# Variants of a minibinder against a head-tail connector protein

The target is a head-tail connector protein from Negativicutes, and the sequence used may be a single domain of it.

Target sequence: MAEGIVALKDFLHIDADLQDDDALIASLGSAAISYLEQTTGKQFRADSELMALAQKQLVLHWYENRSSFSTKTNLNELPHHLQAVITHIALAGAYAPLPGGGTP

Starting minibinder, 91 residues: SYFEEQKSIIENAIQEVEEMVKKGEPEDEIKYRLILIYRHVRVLVEDYPGFKDDLEELVKAVKSAHAEPVLERVKKLKKKAKEVLDKIQAN

Structure prediction before any mutation:
Amino acid sequence: MAEGIVALKDFLHIDADLQDDDALIASLGSAAISYLEQTTGKQFRADSELMALAQKQLVLHWYENRSSFSTKTNLNELPHHLQAVITHIALAGAYAPLPGGGTP
Amino acid sequence: SYFEEQKSIIENAIQEVEEMVKKGEPEDEIKYRLILIYRHVRVLVEDYPGFKDDLEELVKAVKSAHAEPVLERVKKLKKKAKEVLDKIQAN
């Protein structure tokens, strides 16, 4: 997702020429999609502004706390505003369910 | 205040980078910390457009240290950060 990494880096305030973490950022972007689908039970849609924002916020949170992501996941809970967005997506009827089901 | 918090975060982060360089910490760890500093400065460029030229000089210092994180460049970064951030705080 070349377009995805550009948008993710822009959200992170990381210039295109600062490429040290491109592989990590791309991996976090994919992980955020999986997390959103598993947590909400809904299909991810990049054209949904709310889902795209949720993905960006997850990547931001994990990127800023990458030592916590790898070793202390229980100590860095998601920001409350992000939790509220994820809950809304999970409960909203406007989003298509994930095929084969996801766990709430 | 918001600015005083951001100033403290940036200055503390630069001090940590200086200590990491002195201890011989891995270069990739030092560069990651410099990227985090870069991100904080980039937010300030957006938040304080009246000081854009000063903050862009700080951006250049961060990028210089990131390109080659040696003690000389980190100390120059530390000095530039104090100069620019003190100037903004005084206004």

The structures below are computer models, and every outcome is a computational estimate drawn from predicted interfaces; nothing here has been measured in the laboratory.

1. The first variant was I88M, a replacement in the binder's helix 4. Predicted binding was essentially unchanged, and the starting design remained the incumbent. I88 had no steady contact with the target, and the model gave no reliable placement for M88 against it either. Exchanging one nonpolar side chain for another, away from the modelled interface, would be expected to matter little.

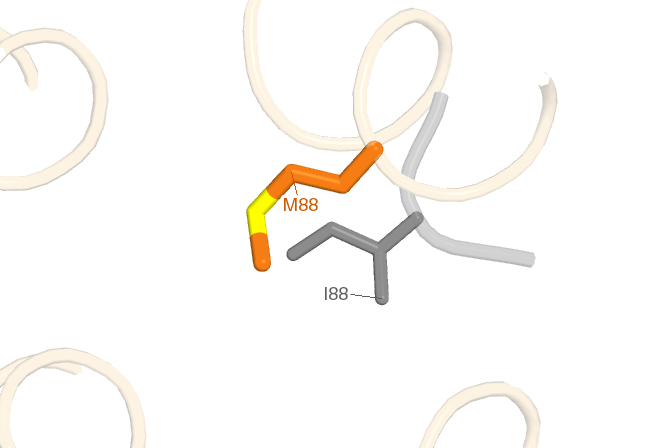
Close-up of I88M, with the old side chain in gray and the new one in orange; target residues would be blue, but none is close enough to be drawn. In every panel, a dashed line is a polar contact in that particular model; the discussion ignores those that don't recur across predictions.

2. The next variant, H66R, changed a residue in the binder's helix 3. Predicted binding was reduced, so H66 was kept. In the incumbent, H66 rested against the target's L18 and hydrogen-bonded to D20, both in loops. R66 could not be placed with confidence. A positive charge near D20 might look attractive, so charge alone does not account for the result; the larger, more flexible arginine may simply have been a poor substitute for histidine here.

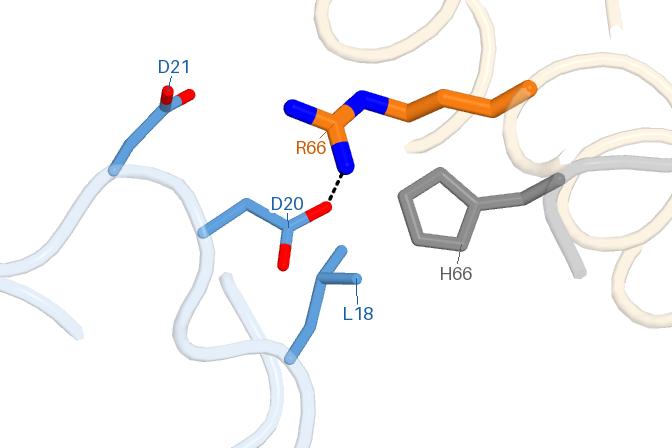
Close-up of H66R, with the target's L18, D20 and D21.

3. In helix 2 of the binder, E46Y replaced an acidic side chain with a bulky aromatic one. It was expected to be a weaker binder than the incumbent, and E46 stayed. E46 had made a hydrogen bond to H13, a loop residue of the target. The model offered no dependable position for Y46, so its new contacts cannot be read. The likely cost was the loss of a small acidic partner for H13.

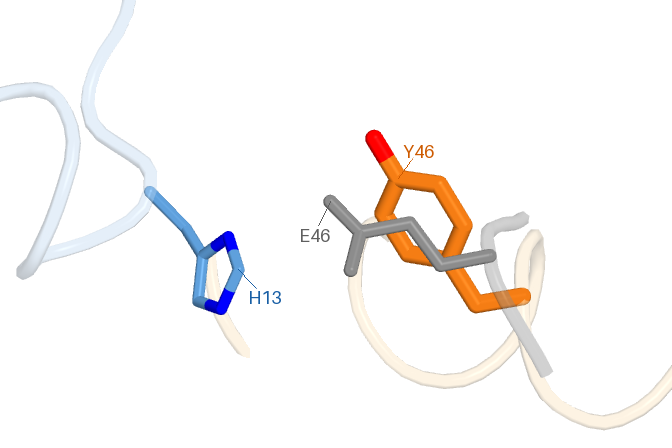
Close-up of E46Y, with the target's H13.

4. R39M, also in helix 2, exchanged a long charged side chain for a long uncharged one. The predicted effect was negative, and R39 was retained. This arginine had been busy: it hydrogen-bonded to the backbone of L12, formed a salt bridge with E64, and lay against L12, H13, I14, Y63 and E64 of the target. M39 had no trustworthy modelled position. Methionine can offer nonpolar contact but carries no charge to pair with E64, which probably contributed to the loss.

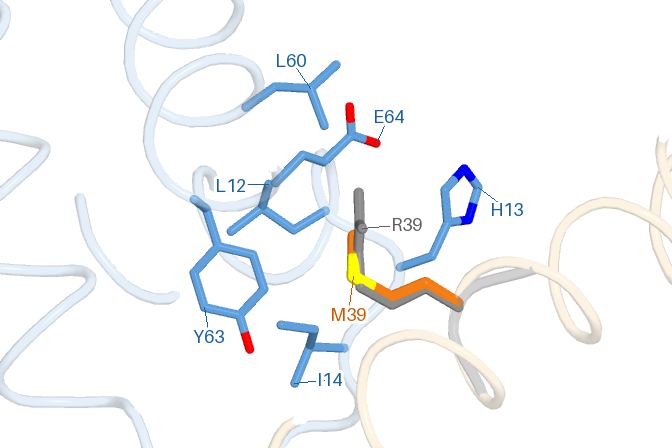
Close-up of R39M laid onto the earlier design's pose, with the target's L12, H13, I14, L60, Y63 and E64.

5. One helical turn or so along helix 2, R42Q removed another positive charge while keeping a polar side chain. Predicted binding was about the same, and the incumbent did not change. R42 had touched H13 and formed a salt bridge with D15 of the target; Q42 made only slight contact with H13. Nearby, the binder's Y38 also lost its hydrogen bond to D15. These losses would suggest a penalty, yet none was predicted, so the contacts do not explain the result.

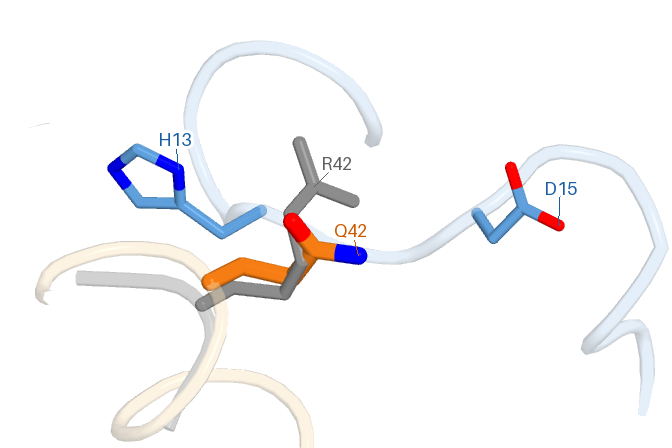
Close-up of R42Q, with the target's H13 and D15.

6. Y38H replaced a tyrosine in helix 2 with a smaller aromatic residue that can also carry a positive charge. Predicted binding was greatly improved, and Y38H was carried forward as the new incumbent. Y38 had hydrogen-bonded to D15 and lain against D15 and L18. H38 kept all of that, and added a hydrogen bond to the backbone of H13 and contact with I14. The binder's K63 also settled against D15, although L36 lost its contact with Y63 and R39 lost contacts with L12 and E64. A plausible reason for the gain is that histidine is polar and compact enough to serve this acidic loop more fully.

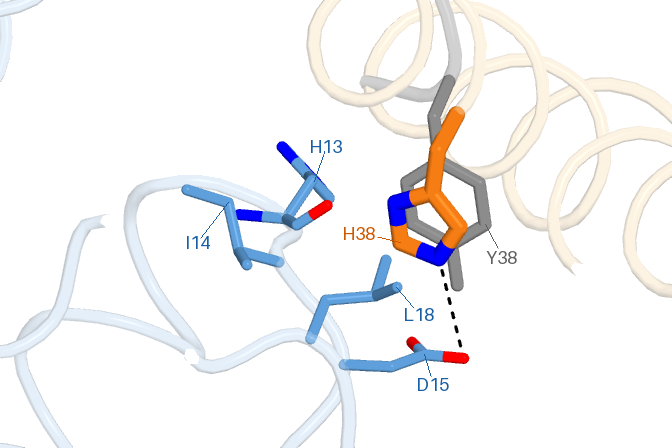
Close-up of Y38H, with the target's H13, I14, D15 and L18.

7. On the new incumbent, K63Y changed a lysine in helix 3 to tyrosine. Predicted binding was greatly reduced, and K63 was kept. K63 had formed salt bridges with D15 and D17 while resting against D15 and L18. Y63 of the binder still touched D15 and L18, and hydrogen-bonded to D15, but it had no charge to offer the two aspartates. Because so much of the contact survived, the missing positive charge is the likeliest reason for the drop.

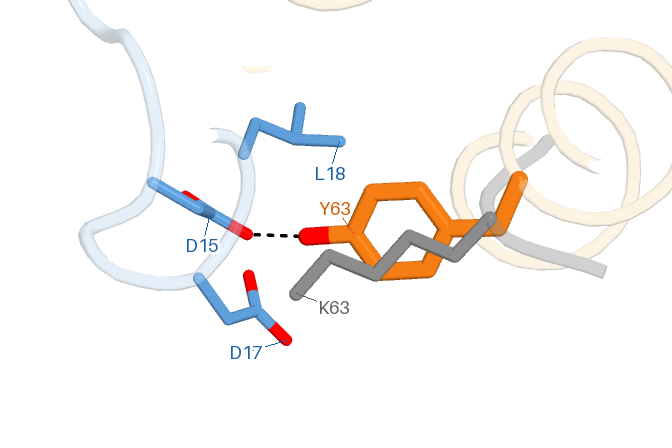
Close-up of K63Y, with the target's D15, D17 and L18.

8. The variant R42L returned to position 42 in helix 2, this time with a nonpolar replacement. It was expected to be a much weaker binder, so R42 remained. The arginine had contacted H13 and paired with D15 through a salt bridge, whereas L42 had no clear modelled position. Leucine can neither pair with an acid nor hydrogen-bond through its side chain, which suits a site beside H13 and D15 poorly. The earlier Q42, which was polar, had been tolerated, though in a different background.

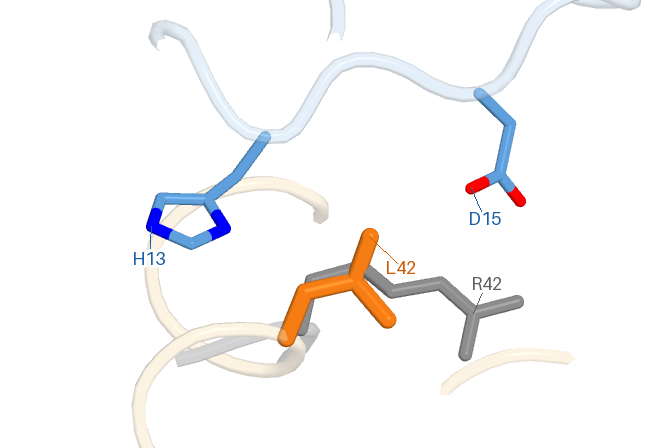
Close-up of R42L, with the target's H13 and D15.

9. V59I added a little nonpolar bulk in the binder's helix 3. Predicted binding was unchanged, near enough, and V59 stayed in the incumbent. Both the valine and the isoleucine only grazed D15 of the target. With so small a change in size and no change in chemistry, a neutral result is unsurprising.

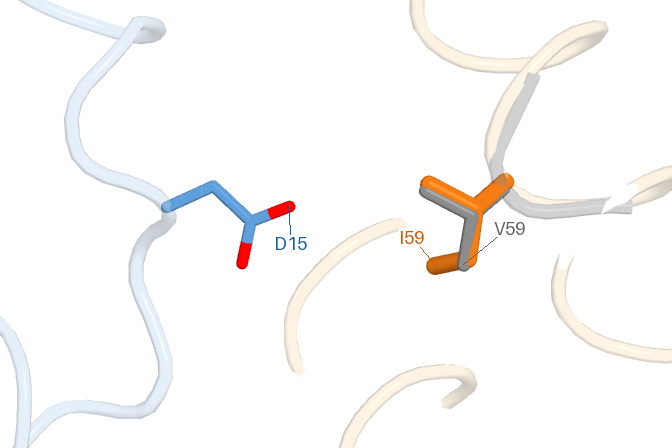
Close-up of V59I, with the target's D15.

10. H38E put an acidic side chain at the position that had just become histidine. The predicted effect was strongly negative, and H38 was retained. H38 had hydrogen-bonded to D15 and to the backbone of H13, and had contacted I14, D15 and L18. E38 could not be positioned reliably. Glutamate is usually negatively charged, and so is the target's D15, so repulsion between them is a reasonable inference.

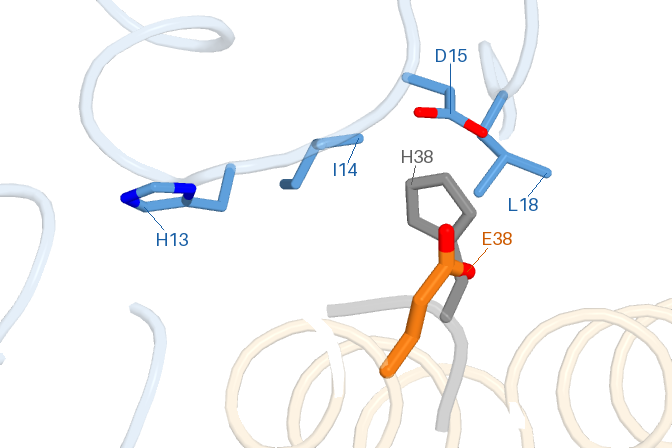
Close-up of H38E, with the target's H13, I14, D15 and L18.

11. E46D shortened the acidic side chain at position 46 in helix 2 without changing its charge. It was expected to be a stronger binder, and it joined Y38H in the new incumbent. The hydrogen bond to the target's H13 was present both before and after. Around it, L36 regained contact with Y63, and R39 moved onto L12 and L60 while giving up contacts with I14 and Y63. The shorter acid may let the neighboring side chains settle better, but the direct contact at 46 does not itself explain the gain.

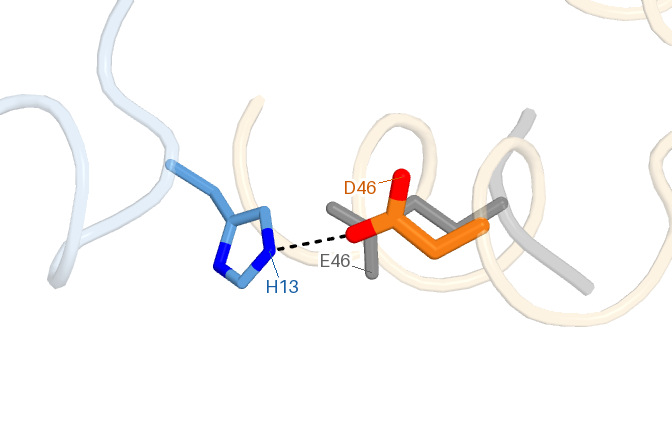
Close-up of E46D, with the target's H13.

12. V59I was then tried again, now with D46 in place. This time predicted binding was reduced, and V59 was kept. The residue itself behaved as before, with both side chains only brushing D15. Elsewhere, R39 gained contact with the target's I14 and Y63 but lost L60. The altered R39 contacts may be related to the drop, but they do not clearly explain it. The same replacement can evidently be judged differently in a different background.

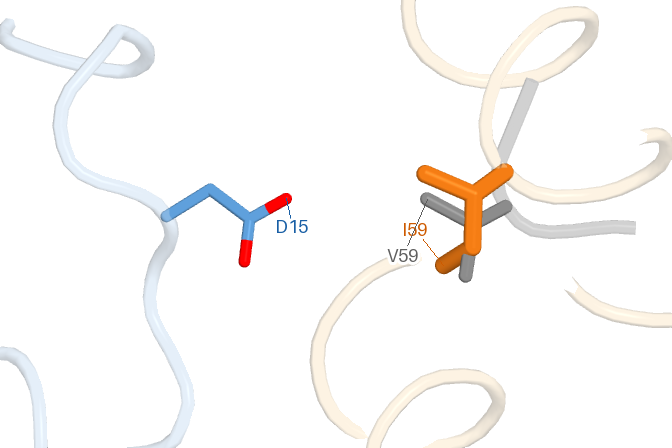
Close-up of V59I in the updated incumbent, with the target's D15.

13. R39F replaced the helix 2 arginine with a large aromatic residue. Predicted binding was greatly reduced, and R39 was retained. In the incumbent, R39 hydrogen-bonded to H13 and to the backbone of L12, formed a salt bridge with E64, and lay along L12 and L60. No reliable placement emerged for F39. Phenylalanine could suit the leucines, but its side chain has neither charge nor hydrogen-bonding ability, so it cannot replace the polar half of arginine's role.

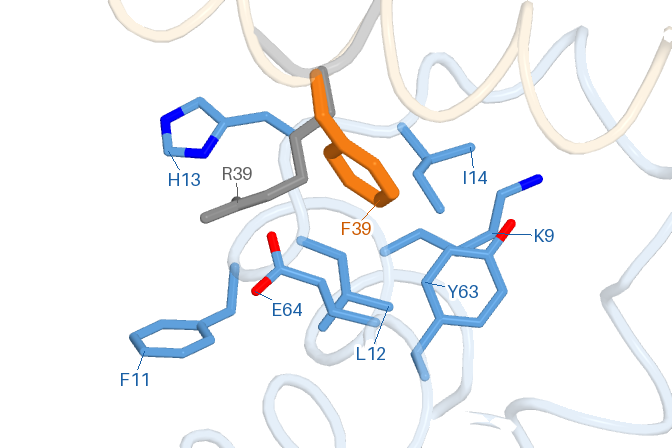
Close-up of R39F laid onto the earlier design's pose, with the target's K9, F11, L12, H13, I14, Y63 and E64.

14. D46A cut the side chain at position 46 back to a methyl group. It was expected to be a weaker binder, and D46 stayed. The aspartate's hydrogen bond to H13 disappeared, leaving A46 with no steady contact on the target. R39 gained contact with I14 and E64 but lost L60. Since alanine cannot form that side-chain hydrogen bond, losing the link to H13 is the simplest explanation.

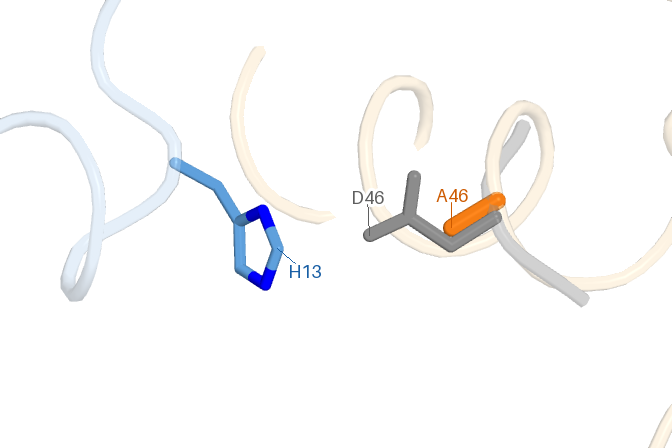
Close-up of D46A, with the target's H13.

15. R39Y tested an aromatic side chain that also carries a hydroxyl group. Predicted binding fell sharply, and R39 was kept. Y39 touched L12, H13 and L60, so nonpolar contact was largely maintained. However, the hydrogen bonds to H13 and to the backbone of L12 were gone, as was the salt bridge with E64. The whole binder also shifted in the model, and V43 lost its contact with H13. Tyrosine's lack of a positive charge probably mattered, though the shift makes the cause harder to isolate.

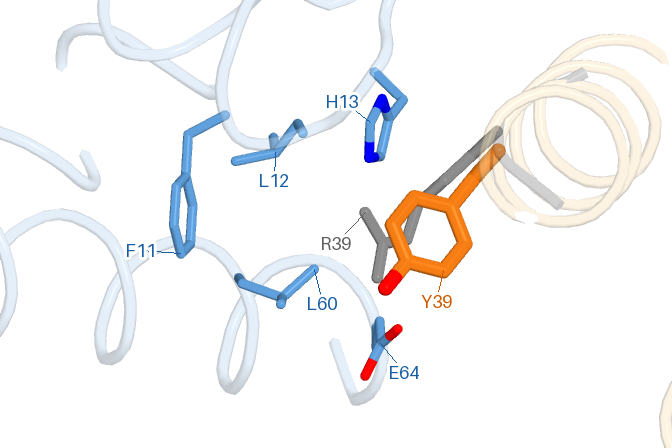
Close-up of R39Y, with the target's F11, L12, H13, L60 and E64.

16. Y32M, near the start of helix 2, replaced an aromatic, hydrogen-bonding residue with a flexible nonpolar one. It was expected to be a much weaker binder, and Y32 remained. Y32 had hydrogen-bonded to the backbone of the target's Y63 and lain against both Y63 and R66. M32 kept only the contact with R66. Methionine has no hydroxyl group to restore the lost hydrogen bond, which fits the large predicted penalty.

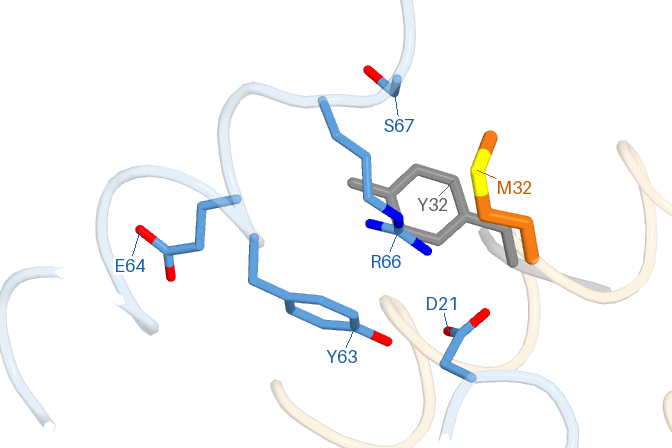
Close-up of Y32M, with the target's D21, Y63, E64, R66 and S67.

17. I35L swapped one nonpolar residue in helix 2 for another of the same size but different branching. Predicted binding was reduced, so I35 was retained. I35 had rested against I14 and D20, whereas L35 turned to L18 and D21. The binder's K31 gained a salt bridge with D20, and L36 gained contact with E64, yet these additions did not rescue the prediction. The change in side-chain shape may have cost a better fit beside I14.

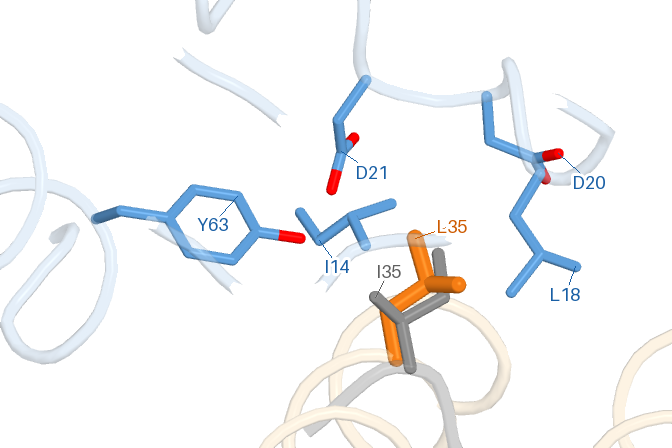
Close-up of I35L, with the target's I14, L18, D20, D21 and Y63.

18. H38T placed a small polar residue at position 38. The predicted effect was negative, and H38 was kept. Threonine retained only contact with L18, losing the hydrogen bonds to D15 and to the backbone of H13, along with contact at I14 and D15. R39 picked up I14 and E64 but let go of L60. Threonine is polar, but probably too small to cover what histidine reached.

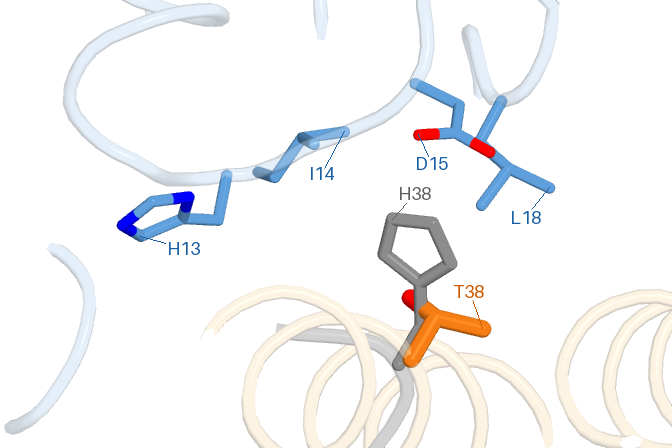
Close-up of H38T, with the target's H13, I14, D15 and L18.

19. R39H tried a shorter side chain that can still hydrogen-bond and sometimes carries a positive charge. Predicted binding was greatly reduced, and the incumbent stood. H39 kept the hydrogen bond to the backbone of L12 and contact with L12, and it hydrogen-bonded to E64. It lost the contact with L60, the hydrogen bond to H13 and the salt bridge with E64. A new salt bridge between the binder's E29 and the target's R66 did not compensate. Histidine is likely too short, and too weakly charged, to do arginine's full job.

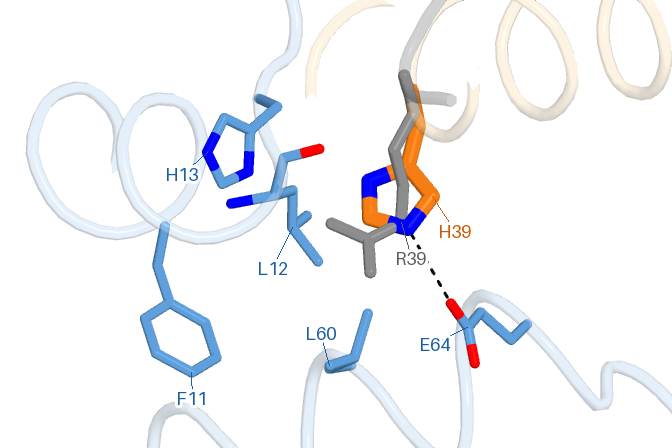
Close-up of R39H, with the target's F11, L12, H13, L60 and E64.

The overall best design was therefore the incumbent carrying Y38H/E46D, which was expected to be a much stronger binder than the starting design.

Final minibinder: SYFEEQKSIIENAIQEVEEMVKKGEPEDEIKYRLILIHRHVRVLVDDYPGFKDDLEELVKAVKSAHAEPVLERVKKLKKKAKEVLDKIQAN

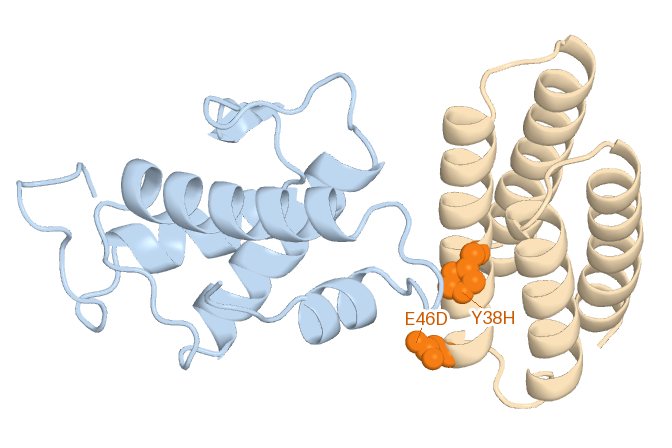
The whole final complex, with the target in pale blue, the binder in pale orange, and the side chains of Y38H/E46D as orange spheres.

What this target wants, according to the predictions, is a binder whose second helix lies over the loop around H13, I14, D15 and L18 and reaches the helical residues L12, L60, Y63 and E64, with a third helix supporting it from the side of D15, D17 and D20.

Position 39 favors arginine most consistently. Methionine, phenylalanine, tyrosine and histidine were all predicted to be worse, which suggests that the site needs length, positive charge and hydrogen bonding together, not just one of them. Position 38 favors histidine, a mid-sized polar aromatic: tyrosine, glutamate and threonine all fared worse, glutamate by a wide margin. Position 46 favors a short acid facing H13, with aspartate ahead of glutamate, while alanine and tyrosine were unfavorable.

Position 63 favors lysine beside D15 and D17, as tyrosine kept much of the contact but not the charge. Position 32 favors tyrosine, which can both cover Y63 and hydrogen-bond to its backbone. Position 35 favors isoleucine over leucine, and position 66 histidine over arginine, though each rests on a single comparison. Position 42 should probably stay polar: glutamine was neutral in the starting design, while leucine was strongly unfavorable later. That leaves the value of arginine's charge there uncertain.

The predictions advise against adding negative charge next to D15, and against trading the polar, charged side chains of helix 2 for purely nonpolar ones. They also advise against assuming that any positive charge near an aspartate will help, as H66R shows. Positions at the margin offer less guidance: I88M was neutral, and V59I went from neutral to unfavorable as the background changed. Such replacements are best judged again whenever the incumbent changes.